Q: The target is an FMN-dependent NADH:quinone oxidoreductase from Actinomycetota.

Target sequence: MTHLLHLDSSARRDSFSRQLTARFAESWRAAHPGAEYTYRDLAADPVPLIGEAWTEICDHLLAHGLTDPARYPEAVRTDAQRAAWAVVSPLLDELLAADLVLIGAPMYNFSVPAALKAWIDQVTFPRMSLAGRAFVVANARGGSYGPGTPREAFDHQERYLRDFFAGHYDVTDVTFVNSELTNAVVDPTLSELDGKRLASHAAALAAVDRLAS

Starting minibinder sequence: SKHNSESLAKLLISNLKQLLGDADKKYDKVTNNDVPDDLLDRYFDIKDTAEDYLSKLQNGEYVEPADVYDLVAEYGDTMDQILEFIREAKANQ

Co-folded model of the target and the binder:
Amino acid sequence: MTHLLHLDSSARRDSFSRQLTARFAESWRAAHPGAEYTYRDLAADPVPLIGEAWTEICDHLLAHGLTDPARYPEAVRTDAQRAAWAVVSPLLDELLAADLVLIGAPMYNFSVPAALKAWIDQVTFPRMSLAGRAFVVANARGGSYGPGTPREAFDHQERYLRDFFAGHYDVTDVTFVNSELTNAVVDPTLSELDGKRLASHAAALAAVDRLAS
Amino acid sequence: SKHNSESLAKLLISNLKQLLGDADKKYDKVTNNDVPDDLLDRYFDIKDTAEDYLSKLQNGEYVEPADVYDLVAEYGDTMDQILEFIREAKANQ
């Protein structure tokens, strides 16, 4: 049985990243009838920031070498920690059940949305492994960051996520699909780039359809 | 029996309408600046193909999604070349 976890994080309801993830999810579910599908909108239903009780749970896992997620509840001892774990547990269960994780992420300030980072912080523990899972990340960015562009070096969004998945989750099966130049939609000084914006989004849609088949 | 799902058809229609809308917005610039005949021919051929795909989709006929994506990419490339030609011509006056 295969299971798709679909996370959106764009603050915009009509965003480019949401269009890409919606298209992927529709195509994937059509190609995998009977597979399970879980959706979470991290912008509409924000995950709280981690607090002190979370860090105490994390410290205990580290101090006692508890690397198997099935044993994480052993680190939950106080009422404050039980309250923190009540936030983590359903999110972590969704992640651990998934074979494929689909993430929609606009680039905010060269990086990931805060709403996505809050989710990452809640579900990520020392020496945790998600090996065997695949990730697809559909990114949207106002500018262009591809090879040979003036801003190539500023793509901390993709670089962070790639390093994070490999270094923290033991996952190298990560595919990025980027839709670029989205500022051309709203900035009249960029009207000459609107054809390129359209082409970038069409290429991203084509990649999504190929990956989801 | 190939069919585009309702959501996919809406997506393809939206992309074709955006292509045609941008082409209409830039029509005067494209036709009034002595753009090379091969680029002009591509511009008009792309518009004609986009209108054909749009008509088919609006009538419930199947259109291969990749054909729409490729057409939109070809439009972006063609328009970029047209606009670069115009910029270079102005720079050399």

A: All structures and binding outcomes here are computational predictions, and none has been measured.

Q: What do K26Q and L83H do to the starting binder?

A: Predicted binding is improved. In binder helix 1, K26 hydrogen-bonds to the backbone of target S191, and Q26 also bonds to that serine. In helix 3, H83 rests against target E192, as leucine does. Glutamine can both donate and accept hydrogen bonds, which may suit serine, but neither change is tested alone. Both carry forward into the parent, the design that subsequent mutants are built on and compared with.

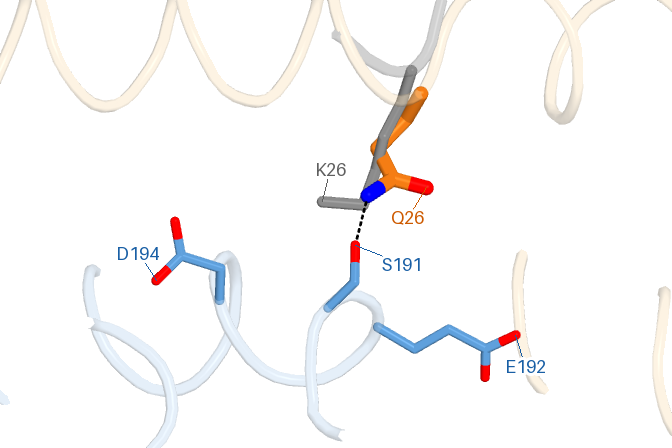
K26Q near target S191, E192 and D194, with the old side chain gray, the new one orange and target residues blue. Each close-up shows one of several predicted models, with close polar atoms joined by dashes; the discussion ignores those that don't recur across predictions.

Q: What about L8S with D80N?

A: This mutant scores far below the parent. L8, in helix 1, lies against target R23, which the short serine hardly reaches. In helix 3, N80 still contacts target K196, but a neutral hydrogen bond replaces the salt bridge of D80. Lost packing and lost charge attraction could both contribute.

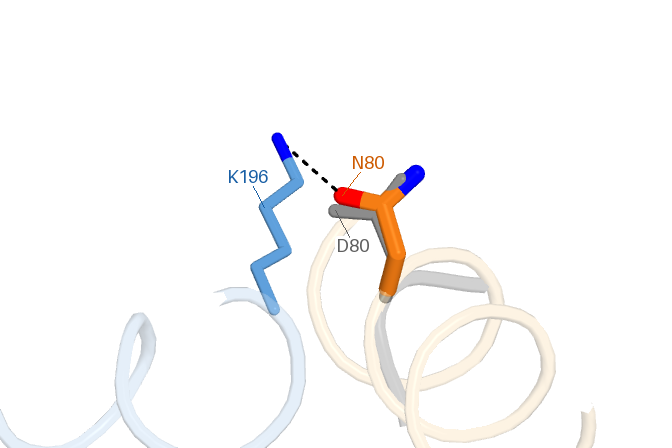
D80N beside target K196.

Q: How does L8Y fare alongside K29Y?

A: The modelled interaction gets much weaker. Y8 stays against target R23 and adds a hydrogen bond to target D209. Further along helix 1, however, the salt bridge from K29 to target E192 disappears, and Y29 finds no lasting partner. Binder Q26 also loses its bond to target S191, and binder Y69 its packing against target D209. The new bond apparently cannot offset these losses.

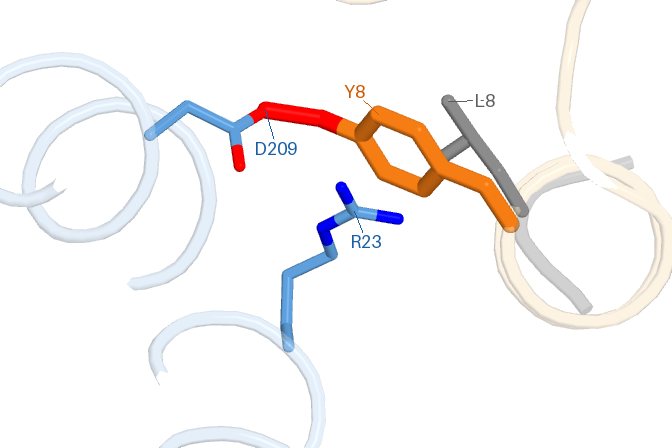
L8Y with target R23 and D209.

Q: And if L8S is paired with Q18Y?

A: Predicted binding is greatly reduced. In the parent, L8 leans on target R23, while Q18, in helix 1, hydrogen-bonds to target R197 and lies against target L198. The mutant cannot be placed reliably on the target, so its contacts are unknown. Serine may be too short, and a rigid aromatic ring may be a poor substitute for a flexible amide.

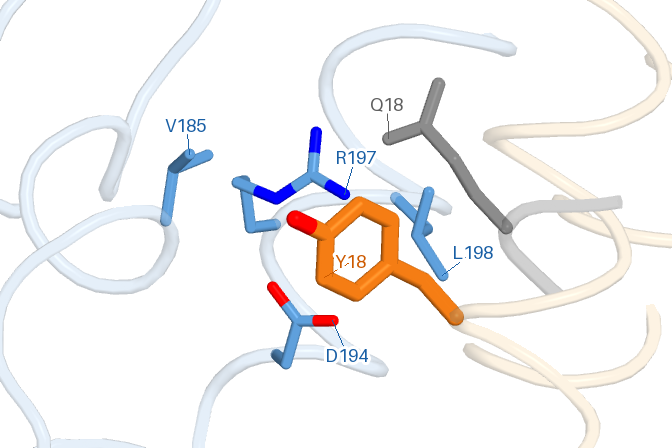
Q18Y among target V185, D194, R197 and L198.

Q: What happens with Y69L alone?

A: It underperforms badly in silico. Y69, in helix 3, spreads across target A202, L205, A206 and D209 and hydrogen-bonds to that aspartate. With leucine, no dependable binding arrangement emerges. Hydrophobicity alone seems insufficient here, since leucine offers neither the broad ring nor the hydroxyl.

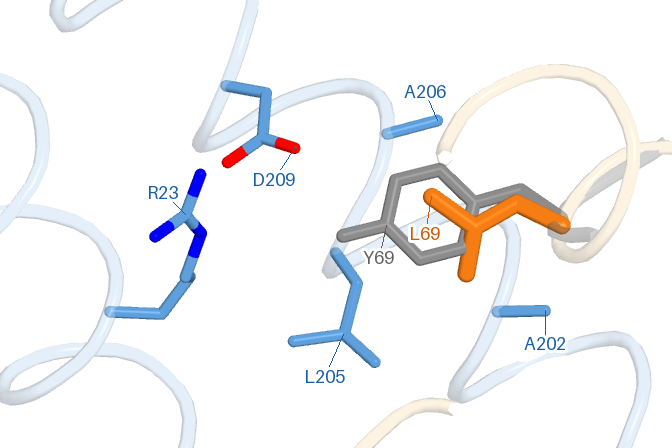
Y69L overlaid on the parent's pose, near target A202, L205, A206 and D209.

Q: How does P65H compare with the parent?

A: It scores below the parent. P65, in helix 3, only grazes target D209. Histidine forms a hydrogen bond to that residue, while binder Y69 stops packing against it. The histidine may disturb its neighbour, or removing proline may alter the local backbone, but the contacts do not settle the cause.

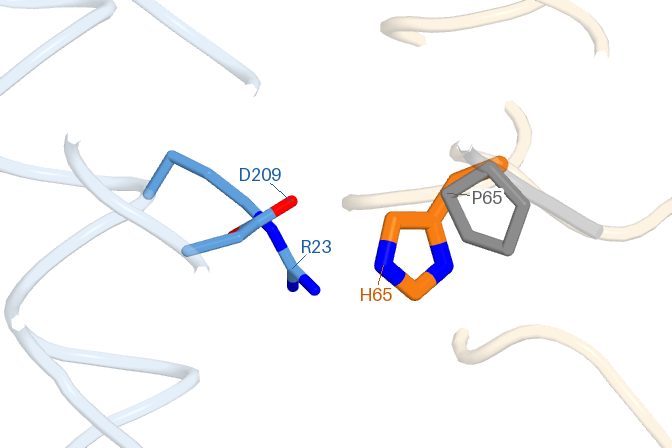
P65H near target R23 and D209.

Q: What is the effect of L11F?

A: Predicted binding is sharply reduced. L11, in helix 1, sits against both R23 and L205 of the target. Phenylalanine leaves them for target Q19, and binder Y69 loses its packing against target D209. The ring is probably too bulky for the space that leucine fills between two target helices.

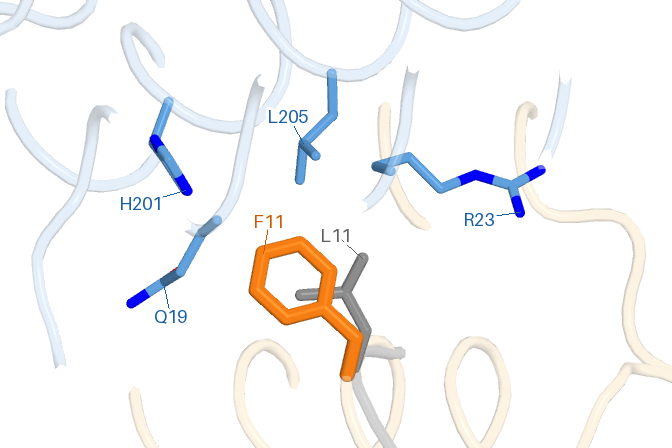
L11F among target Q19, R23, H201 and L205.

Q: Suppose L19F and D22K come together?

A: The modelled interaction gets far weaker. Both sit in helix 1, where L19 just brushes target L198 and D22 lies near the similarly negative target D194. Lysine might be expected to turn that repulsion into attraction, but the mutant's placement is too uncertain to show it. The larger ring at 19 could be the problem, so the charge reversal cannot be judged separately.

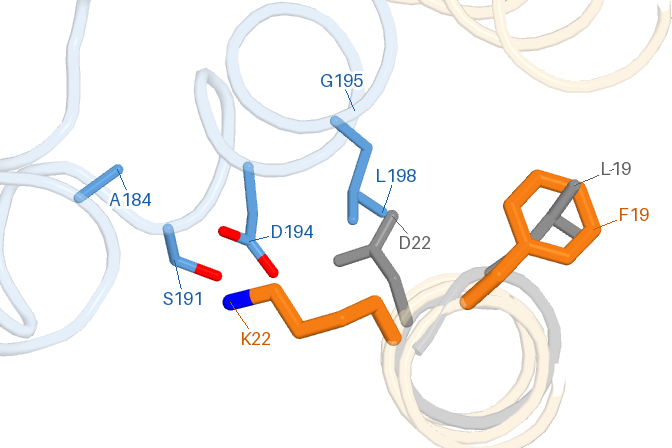
L19F and D22K overlaid on the parent's pose, near target S191, D194, G195 and L198.

Q: What does Y69K do?

A: It scores far below the parent. Tyrosine covers target A202, L205 and A206 and bonds to target D209, whereas the lysine mutant has no trustworthy docked position. Lysine could in principle pair with the aspartate, but a thin, charged chain seems ill suited to this mostly nonpolar patch. Together with Y69L, this suggests that the site favors tyrosine's combination of ring and polar tip.

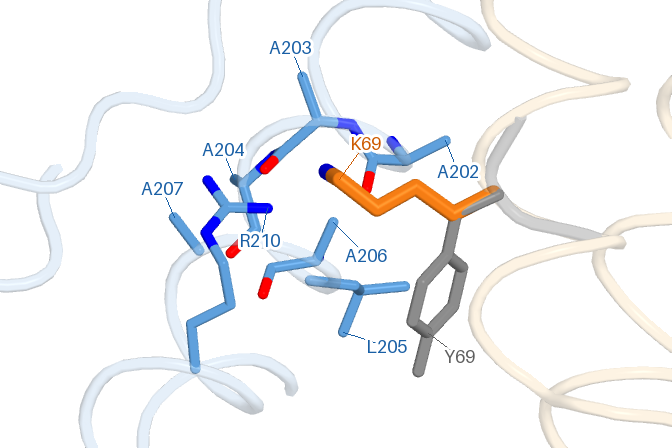
Y69K overlaid on the parent's pose, beside target A202 through A207 and R210.

Q: How about K29Y with D80A?

A: Predicted binding is reduced. The salt bridges from K29 to target E192 and from D80 to target K196 both vanish. Y29 makes no persistent contact, A80 scarcely reaches the lysine, and binder Q26 loses its bond to target S191. Charge pairing likely matters at this end of the interface, though the cost cannot be divided between the changes.

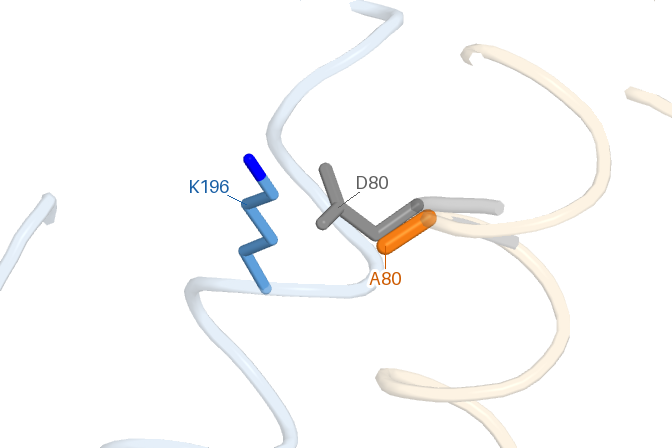
D80A beside target K196.

Q: Where does A73M leave the design?

A: It outperforms the parent in silico. A73, in helix 3, makes only glancing contact with target A199, while methionine settles against both A199 and A203 of the target. These small alanines plausibly leave room on the helix surface for a long, flexible, nonpolar side chain. This single change accounts for the gain, and the mutant becomes the parent.

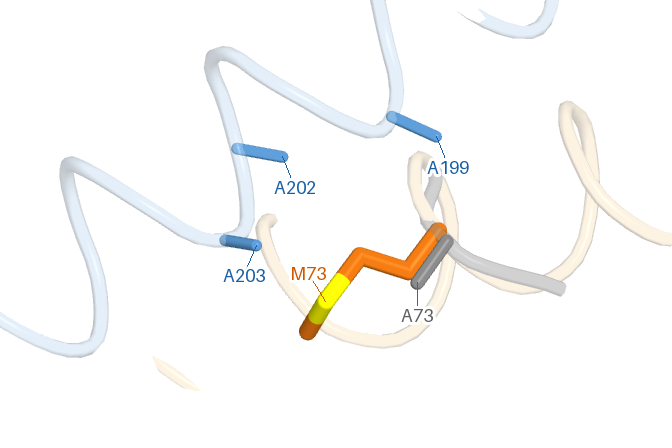
A73M with target A199, A202 and A203.

Q: What follows from N15I plus H83F?

A: The modelled interaction gets stronger. In helix 1, N15 skims target H201 and L205, and I15 skims only the leucine. F83 lies against target E192, as histidine does, and binder Y69 loses its packing against target D209. These contacts do not explain the gain, although less polar side chains may be easier to bury. Both changes join the parent.

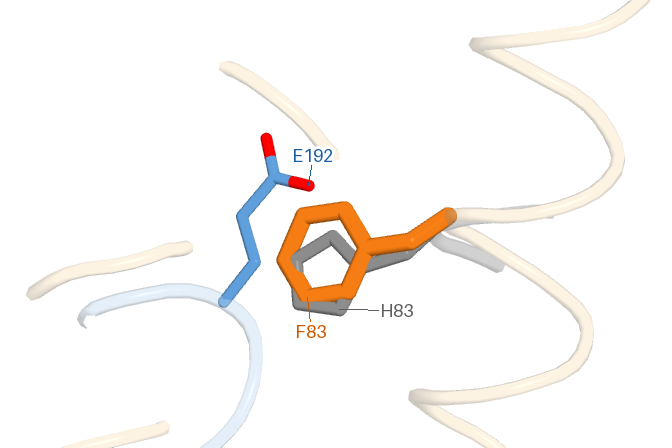
H83F beside target E192.

Q: And G76N?

A: This mutant underperforms in silico. G76, in helix 3, lightly touches target G195, K196 and A199. Asparagine presses against the latter two, and binder V72 gains contact with target A199. However, binder M73 loses its hold on that alanine, and binder Q26 loses its hydrogen bonds to target S191. Glycine may let the helices approach closely, so that adding a side chain displaces useful contacts elsewhere.

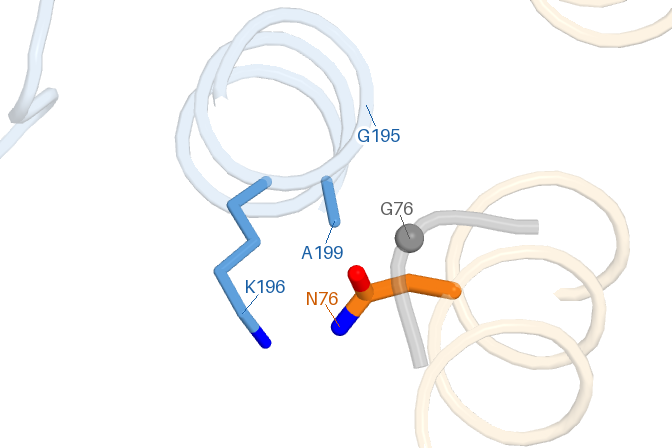
G76N facing target G195, K196 and A199.

Q: What do S7P and F83L do together?

A: Predicted binding is essentially unchanged, and the parent stays. In helix 1, S7 hydrogen-bonds to target E26, whereas proline simply rests against it. L83 keeps the contact that phenylalanine makes with target E192. Elsewhere, binder Y69 regains packing against target D209, and binder Q26 loses a bond to target S191. These shifts may be minor, or they may cancel.

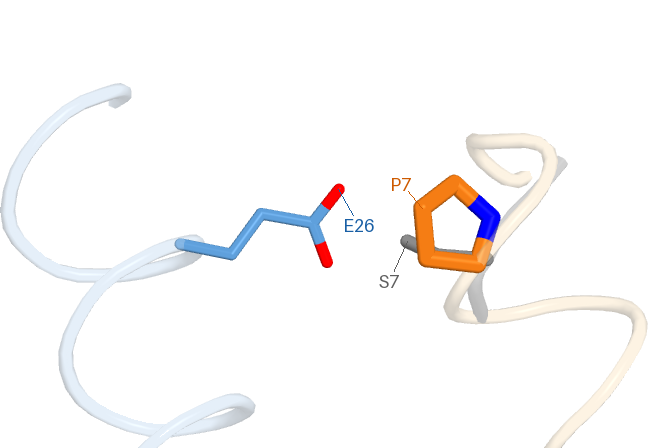
S7P beside target E26.

Q: How do Q18L and K29R turn out?

A: The pair scores below the parent. L18 retains contact with target L198 but cannot make glutamine's hydrogen bond to target R197. R29 preserves the salt bridge to target E192 and adds packing there, and binder Y69 regains packing against target D209. The missing bond at 18 is the likeliest cause, though arginine could carry a cost of its own.

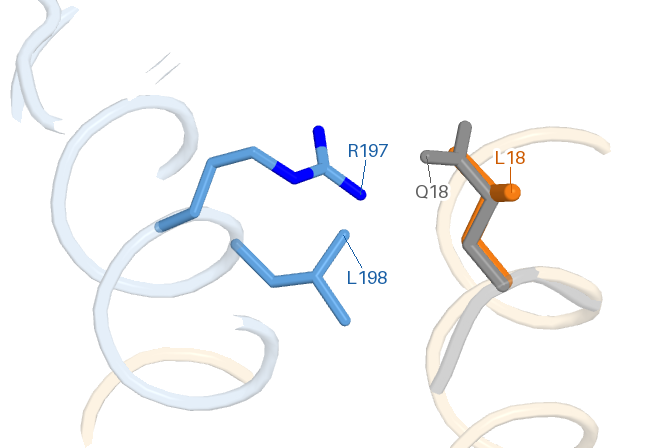
Q18L with target R197 and L198.

Q: What about I15K combined with F83G?

A: The modelled interaction gets much weaker. In the parent, I15 lightly meets target L205 and F83 rests on target E192, but the mutant yields no reliable complex. Lysine may put a charge in nonpolar surroundings, while glycine removes the side chain at 83 and could destabilize helix 3. Either or both could be responsible.

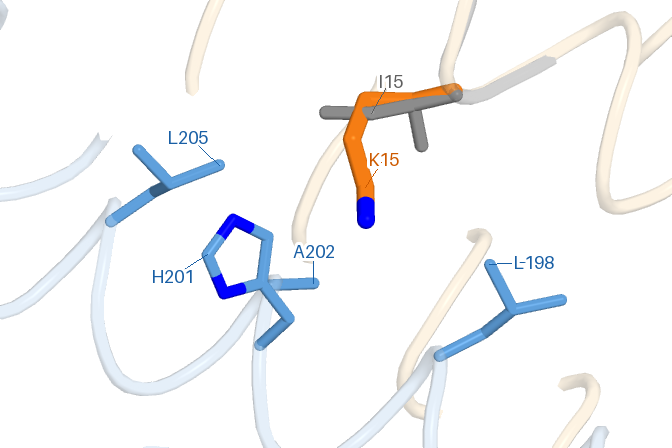
I15K overlaid on the parent's pose, near target L198, H201, A202 and L205.

Q: How does L8Q with D38E compare?

A: It scores about level with the parent and is not carried forward. Q8 lies against target R23, as leucine does. Position 38, in helix 2, has no consistent target contact with either side chain, and binder Y69 loses its hydrogen bond to target D209. This suggests that reach matters more than hydrophobicity at 8, and that Y69 may contribute more through its ring than its hydroxyl.

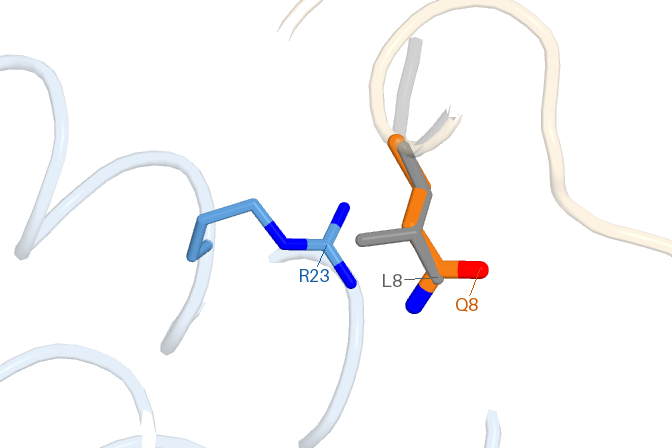
L8Q beside target R23.

Q: Which design comes out best overall?

A: The one carrying N15I, K26Q, A73M and L83F, with position 83 changing by way of histidine. It scores far above the starting binder, and its interface is predicted with confidence.

Final sequence: SKHNSESLAKLLISILKQLLGDADKQYDKVTNNDVPDDLLDRYFDIKDTAEDYLSKLQNGEYVEPADVYDLVMEYGDTMDQIFEFIREAKANQ

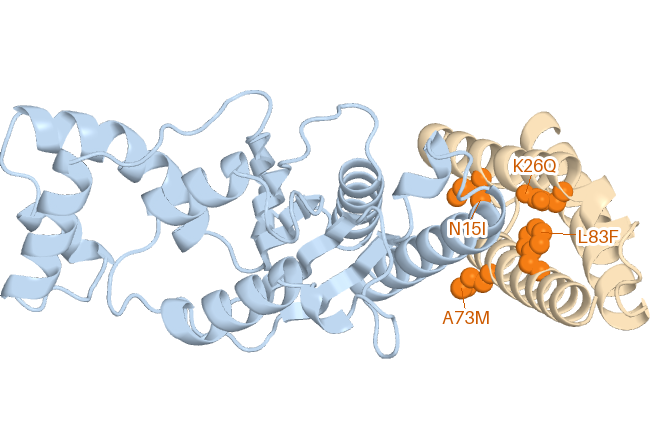
The whole final complex, with the target pale blue, the binder pale orange and side chains that differ from the start as orange spheres.

Q: What does this target want from a binder?

A: The predictions favor nonpolar packing along the target helix that bears L198 to A206. From binder helix 3, Y69 covers target A202, L205 and A206, V72 meets target L198 and A202, and M73 reaches target A199 and A203. Binder Y75 lies over target G195, with tiny G76 beside it on the binder. Position 83 appears to suit a sizeable side chain, such as phenylalanine or leucine, against target E192. In helix 1, the models favor leucine at 11 against target L205, and a medium-length side chain at 8 that reaches target R23.

Around that core, they favor matched polar partners. Binder K29 and R87 form salt bridges with target E192, and binder D80 with target K196. Glutamines at 18 and 26 hydrogen-bond to target R197 and S191, respectively. Serines at 5 and 7 bond to target E26, though the one at 7 appears replaceable.

The predictions disfavor leucine or lysine at 69, phenylalanine at 11, histidine at 65 and asparagine at 76. Less certainly, because the changes come in pairs, they also disfavor removing the salt bridges at 29 and 80, losing the amide at 18, shortening 8 to serine, and combining L19F with D22K or I15K with F83G. An added contact seems most useful when it fills open space and leaves the neighbouring interactions in place.